Scientist: The target is a periplasmic heavy metal sensor from Rhodospirillales, possibly just one domain of it.

Target sequence: MTYRFAMITLSALILCSGAAYAQEATPIPAGPALSVDELRGCLCEEPKLEAARQDIAMRRAILDERQAQLTALDGQIAQRRKTLDPNDLIGQELLKNSMAQAAALRDLIQSYVRLSLNQAVSDYNAMASNYTATCVNRPRYAYDVDMAKKDLVCPLP

Starting minibinder: MKKRELVYYSPDAAEKFARMQELQKALSELLDGDDDDDETDKKIDEILRQLDDIWEEIKEEWRKFI

Colleague: Every structure and binding outcome here is a prediction from a modelled interface, not a measurement.

Scientist: True or false: the mutant with K2Q, E5F and I66Y is a weaker binder in the predictions.

Colleague: False; predicted binding barely shifts. At the binder's tail, Ile66 rests on the target's Val145, while the larger tyrosine also reaches Leu43, Glu46 and Lys149. Near the other end, Gln2 has no steady partner and Phe5 makes a backbone hydrogen bond to target Ala142. The pose moves and binder Tyr8 leaves target Pro27, so gains and losses may cancel.

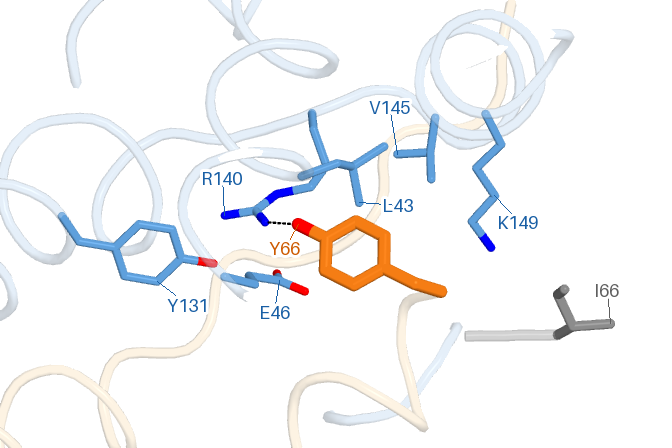
I66Y near target Leu43, Glu46, Val145 and Lys149, with the old side chain gray, the new one orange and target residues blue. Here and below, any dashes link polar atoms that lie close in one sampled model; only those that persist from model to model count as bonds in the text.

Scientist: Do Y8W, L31Y and D34E compromise recognition of the target?

Colleague: Yes, severely in the prediction. Binder Tyr8 normally lies against target Pro27, and Leu31, in the first helix, nestles against target Arg114, Leu117 and Asn118. Loop residue Asp34 hardly participates. The mutant has no reliable placement, so its contacts are unknown, but the bulkier rings may not fit.

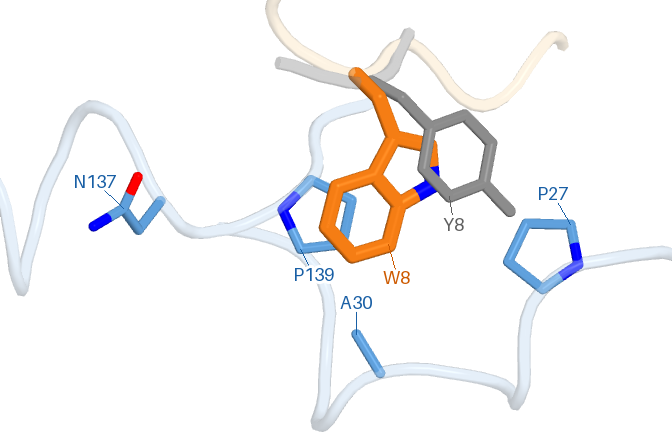
Y8W with target Pro27, Ala30, Asn137 and Pro139.

Scientist: What is the predicted binding consequence of L31H with L48I?

Colleague: Collapse. No dependable pose emerges. Histidine puts a polar ring where binder Leu31 offers hydrocarbon. In the second helix, Leu48 leans on target Arg60, and isoleucine branches closer to the backbone. Either edit could spoil the packing.

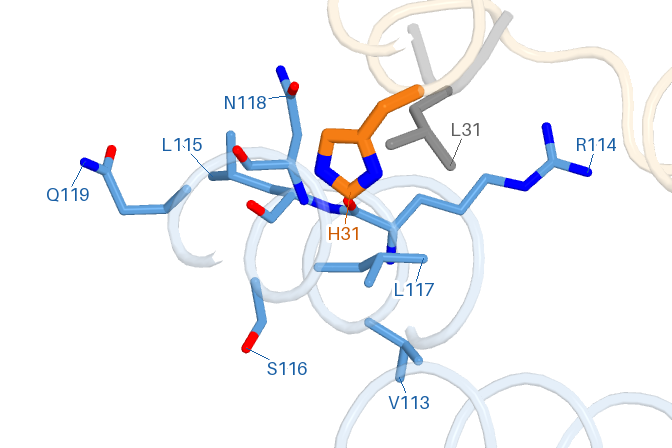
L31H overlaid on the earlier pose, beside target Arg114, Leu117 and Asn118.

Scientist: After P11S and L31I, is the binder expected to bind more or less avidly?

Colleague: Less avidly, it seems. Ile31 keeps only Asn118 of the leucine's three target partners, and Ser11 gives up the proline's contact with target Ala25. The pose shifts, and binder Trp62 loses target Cys135 and Val136. Shape may matter at position 31 as well as hydrophobicity, though P11S could share the blame.

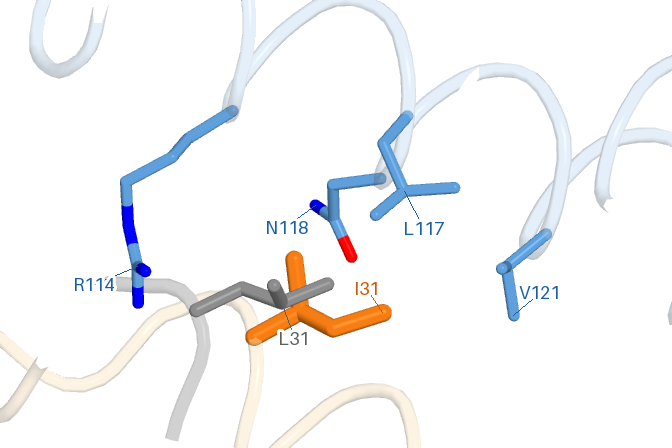
L31I with target Arg114, Leu117, Asn118 and Val121.

Scientist: With L31V, L48Q and L51P, does predicted binding go down?

Colleague: Yes, a long way, and the pose becomes uncertain. Valine shortens the binder's reach toward target Leu117, and glutamine brings a polar group to the packing against target Arg60. Binder Leu51 only brushes the target, but proline there could disrupt the second helix.

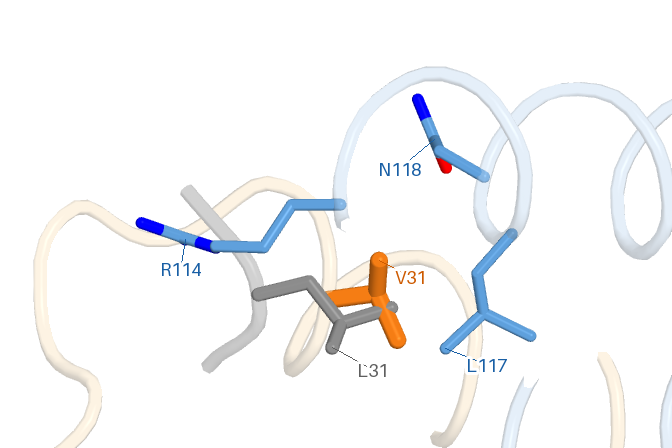
L31V with target Arg114, Leu117 and Asn118.

Scientist: True or false: D34P, W55F and F65N weaken predicted binding.

Colleague: False; it stays about the same. In the binder's second helix, Trp55 sits against target Tyr124 and Ala128. Phenylalanine keeps Tyr124 and picks up Leu49 and Arg53, so another aromatic ring seems able to serve. Asn65 loses most of the packing on target Arg140, and position 34 stays marginal.

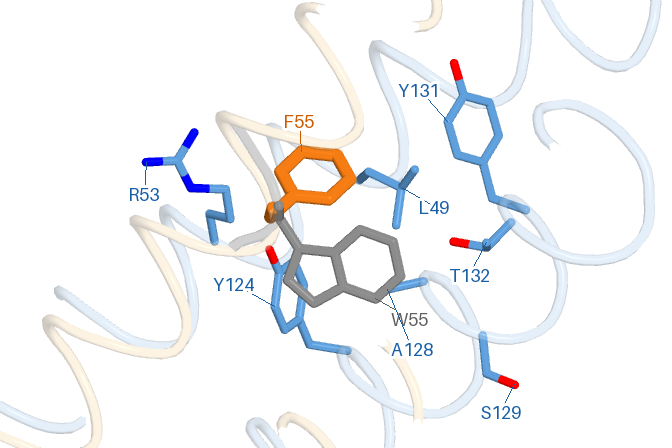
W55F with target Leu49, Arg53, Tyr124 and Ala128.

Scientist: Do L48G and L51Y compromise recognition?

Colleague: Yes, predicted recognition declines, with no trustworthy pose. Glycine removes the binder side chain that meets target Arg60 and tends to loosen helices. Tyrosine adds bulk where binder Leu51 grazes target Val121 and Asn125. Their effects can't be separated.

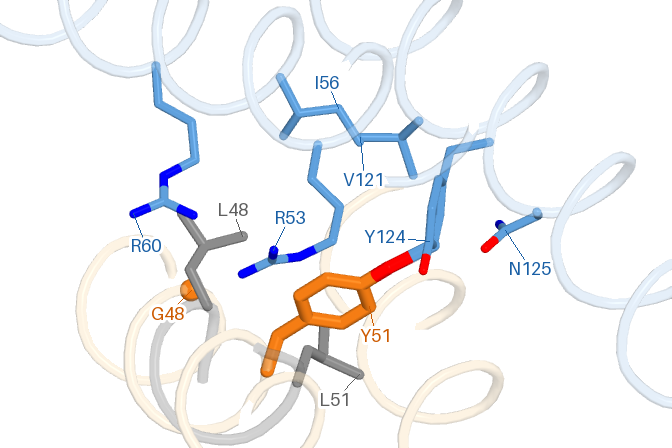
L48G and L51Y with target Arg53, Arg60, Val121 and Asn125.

Scientist: Give me a verdict on the predicted effect of K3R, A18V and L27N.

Colleague: Collapse. The binder has no convincing placement. Its Lys3 scarcely meets the target and Ala18 has no steady contact, but Leu27 covers target Val121. A polar asparagine against that nonpolar side chain is a plausible cause, although Val18 might also disturb the first helix.

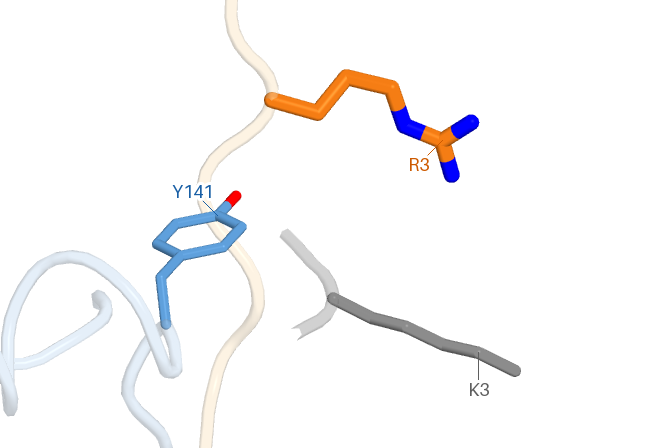
K3R overlaid on the earlier pose, near target Tyr141.

Scientist: After R4Y and I44L, is modelled binding more or less avid?

Colleague: Apparently neither. Binder position 4 only skims target Tyr141 with either side chain. In the second helix, Leu44 settles against target Arg60, which the isoleucine merely grazes, but that brings no evident benefit.

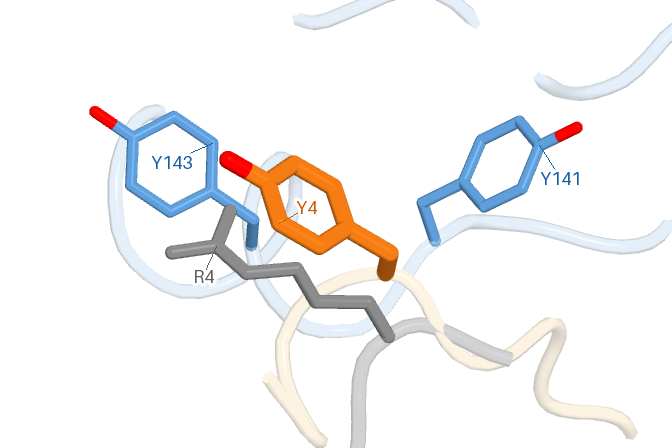
R4Y with target Tyr141 and Tyr143.

Scientist: Does predicted binding drop with Y9W and S28Y?

Colleague: Yes, it drops, and the pose is unresolved. Binder Tyr9, in the opening loop, lies on target Val136 and Asn137, while Ser28 in the first helix hydrogen-bonds to target Asn118. Both edits add bulk, and tyrosine's hydroxyl probably sits too far out to replace serine's.

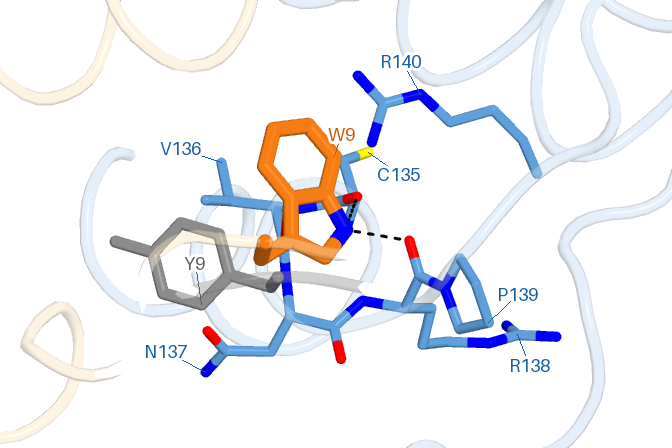
Y9W with target Val136, Asn137, Pro139 and Arg140.

Scientist: True or false: K2L, L51V and I66Y make a weaker predicted binder.

Colleague: False; there is little predicted change. Binder Tyr66 again spreads across target Leu43, Glu46, Val145 and Lys149, now also hydrogen-bonding to Arg140, and the pose shifts. Leu2 and Val51 engage little or nothing. In both mutants carrying I66Y, a broader tail contact brings no net gain.

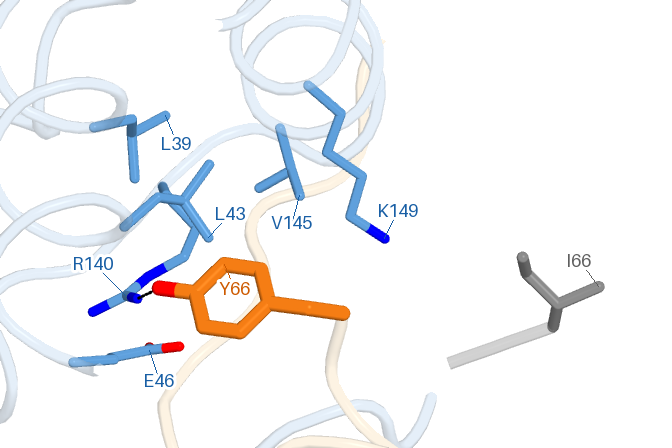
I66Y with target Leu43, Glu46, Arg140, Val145 and Lys149.

Scientist: Is recognition compromised by M20F, L31Y and I58L?

Colleague: Yes, heavily in the prediction, leaving no credible pose. Binder Met20 and Ile58 touch the target only lightly, whereas Leu31 is well engaged. Both mutants with L31Y fare badly, which suggests the ring suits the site near target Leu117 poorly, though neither isolates it.

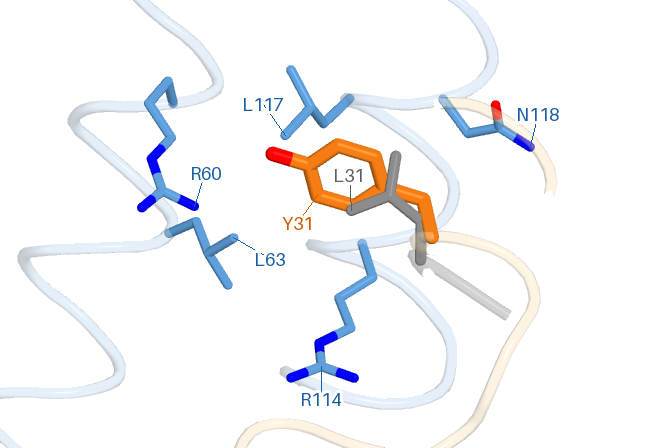
L31Y overlaid on the earlier pose, near target Arg114, Leu117 and Asn118.

Scientist: A verdict on predicted binding after L6I, L27T and L48I?

Colleague: Decline. The placement is again unreliable. These binder leucines lie against the target's Pro139 to Tyr141 loop, Val121 and Arg60, respectively. Each replacement branches right next to the backbone, which may alter packing and is less favorable in the two helical positions.

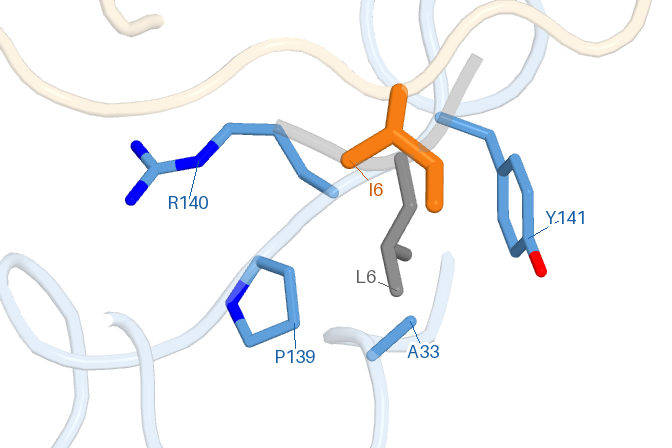
L6I with target Pro139, Arg140 and Tyr141.

Scientist: After D32T, D36K and D45S, is binding predicted to be more or less avid?

Colleague: Much more avid, it seems, and this becomes the best design so far, with all three edits carried forward. Binder Asp32, ending the first helix, only grazes target Asn118, but threonine packs against Leu115, plausibly helped by its methyl group. In the connecting loop, Lys36 lies along target Arg106 and Gln110, where Asp36 has only faint contacts with Gln67 and Arg114.

Scientist: What happens to the charge pairings?

Colleague: They don't readily explain the gain. Lys36 sits near a like charge, and Ser45 abandons the aspartate's salt bridge to target Arg60. But the pose shifts: binder Asp41 gains a salt bridge to target Arg114, and Trp55 reaches target Ile56 and Val121. That reseating may be the benefit, with no single edit demonstrably responsible.

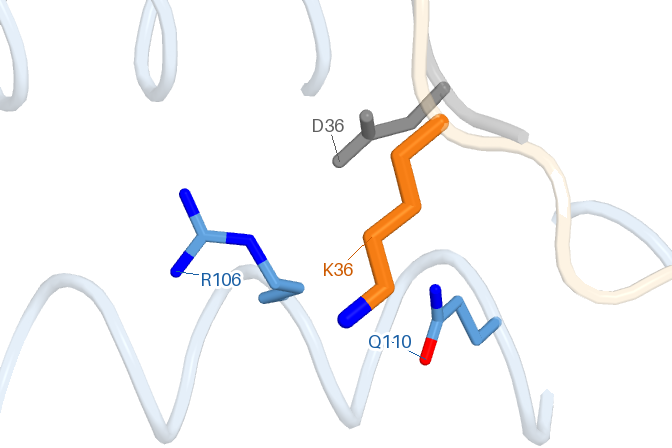
D36K with target Arg106 and Gln110, the old binder overlaid on the new pose.

Scientist: Building on that, do L6Y and Y9P lower predicted binding?

Colleague: No, it rises, and both edits stay in the new best design so far. Binder position 6 now only brushes target Pro139 with either side chain. Pro9 surrenders the tyrosine's packing on target Thr132, Val136 and Asn137. Those contacts don't explain the improvement. Proline may set the loop in a useful shape, since binder Arg4 gains a hydrogen bond to the backbone of target Gly31. Elsewhere, binder Asp41 gains contact with target Gln67.

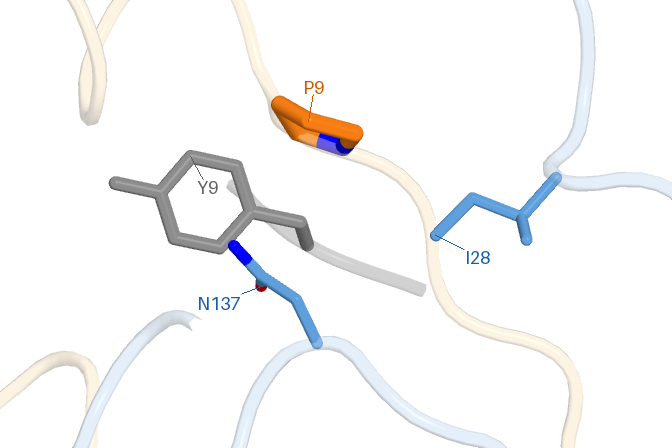
Y9P with target Ile28 and Asn137, the old binder overlaid on the new pose.

Scientist: True or false: adding M20Q, L31F and R63H weakens predicted binding.

Colleague: True, and greatly. Binder Phe31 keeps target Leu117 and Asn118 but trades Arg114 for Val121. Gln20 loses the methionine's packing on target Asn125. His63 gains a hydrogen bond to target Glu46, yet the pose shifts and binder Gln24 loses its bond to target Ser122. The ring may be displacing the first helix, though the other edits could contribute.

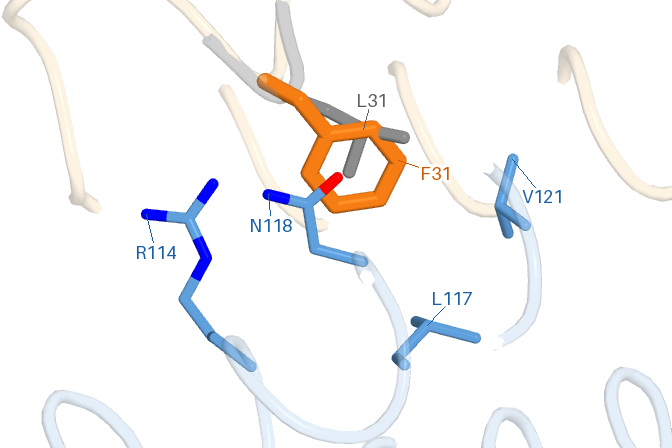
L31F with target Arg114, Leu117, Asn118 and Val121, the old binder overlaid on the new pose.

Scientist: Do L48I and F65S compromise recognition relative to the best design so far?

Colleague: Yes, the predicted loss is large. Binder Ile48 still meets target Arg60. Ser65 hydrogen-bonds to target Arg140 but lacks the phenylalanine's packing on Val136. The pose moves, and binder Lys2 loses its salt bridge to target Asp144. F65N is tolerated in an earlier mutant, so either the ring matters more in this pose or L48I, seen only in declining mutants, is costly.

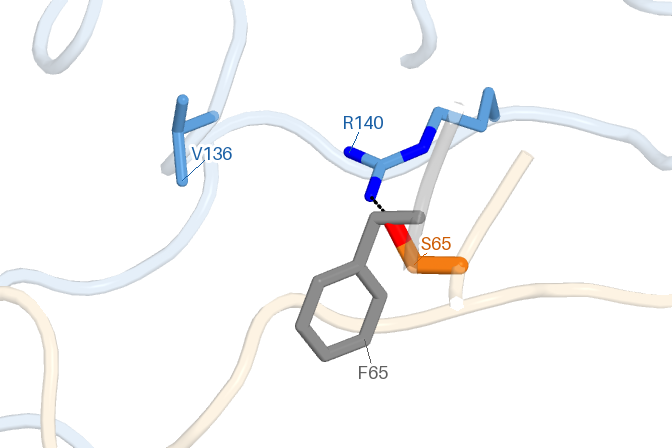
F65S with target Val136 and Arg140.

Scientist: Which design comes out best overall?

Colleague: The one carrying L6Y, Y9P, D32T, D36K and D45S. It has a confidently modelled interface and is predicted to bind far better than the start.

Final sequence: MKKREYVYPSPDAAEKFARMQELQKALSELLTGDDKDDETDKKISEILRQLDDIWEEIKEEWRKFI

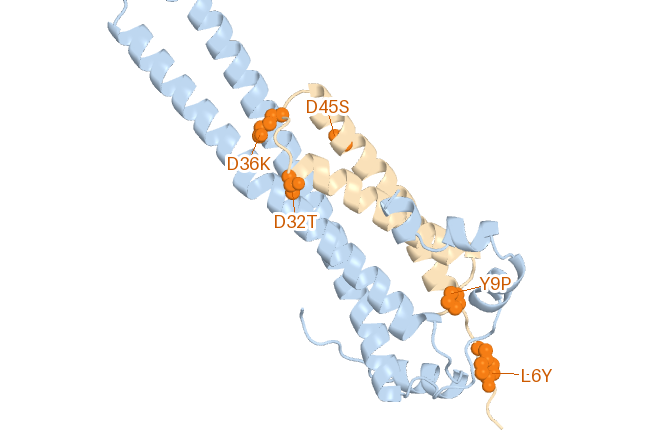
The final complex, with the target pale blue, the binder pale orange and side chains that differ from the start as orange spheres.

Scientist: What does this target want from a binder?

Colleague: The predictions favor leucine at binder positions 27, 31 and 48, against target Val121, the Arg114, Leu117 and Asn118 patch, and Arg60, respectively. Aromatic rings carry much of the remaining packing: binder Phe17 on target Ala128, Ser129 and Thr132, Trp55 around Tyr124, Trp62 around Tyr131, and Phe65 on Val136.

Polar partners border that packing. Binder Gln24 hydrogen-bonds to target Ser122 and Asn125, and Ser28 to Asn118. Binder acids at 41, 52 and 56 meet target arginines, while Lys59 pairs with target Glu50. The predictions also favor Thr32, Lys36 and Ser45 together over three aspartates, and Tyr6 with Pro9 in the binder's opening loop.

They argue against replacing those three leucines, even with similar side chains, although every such edit comes with others. They also discourage proline inside the second helix, and give no reason to add bulk at the binder's ends merely for more contact.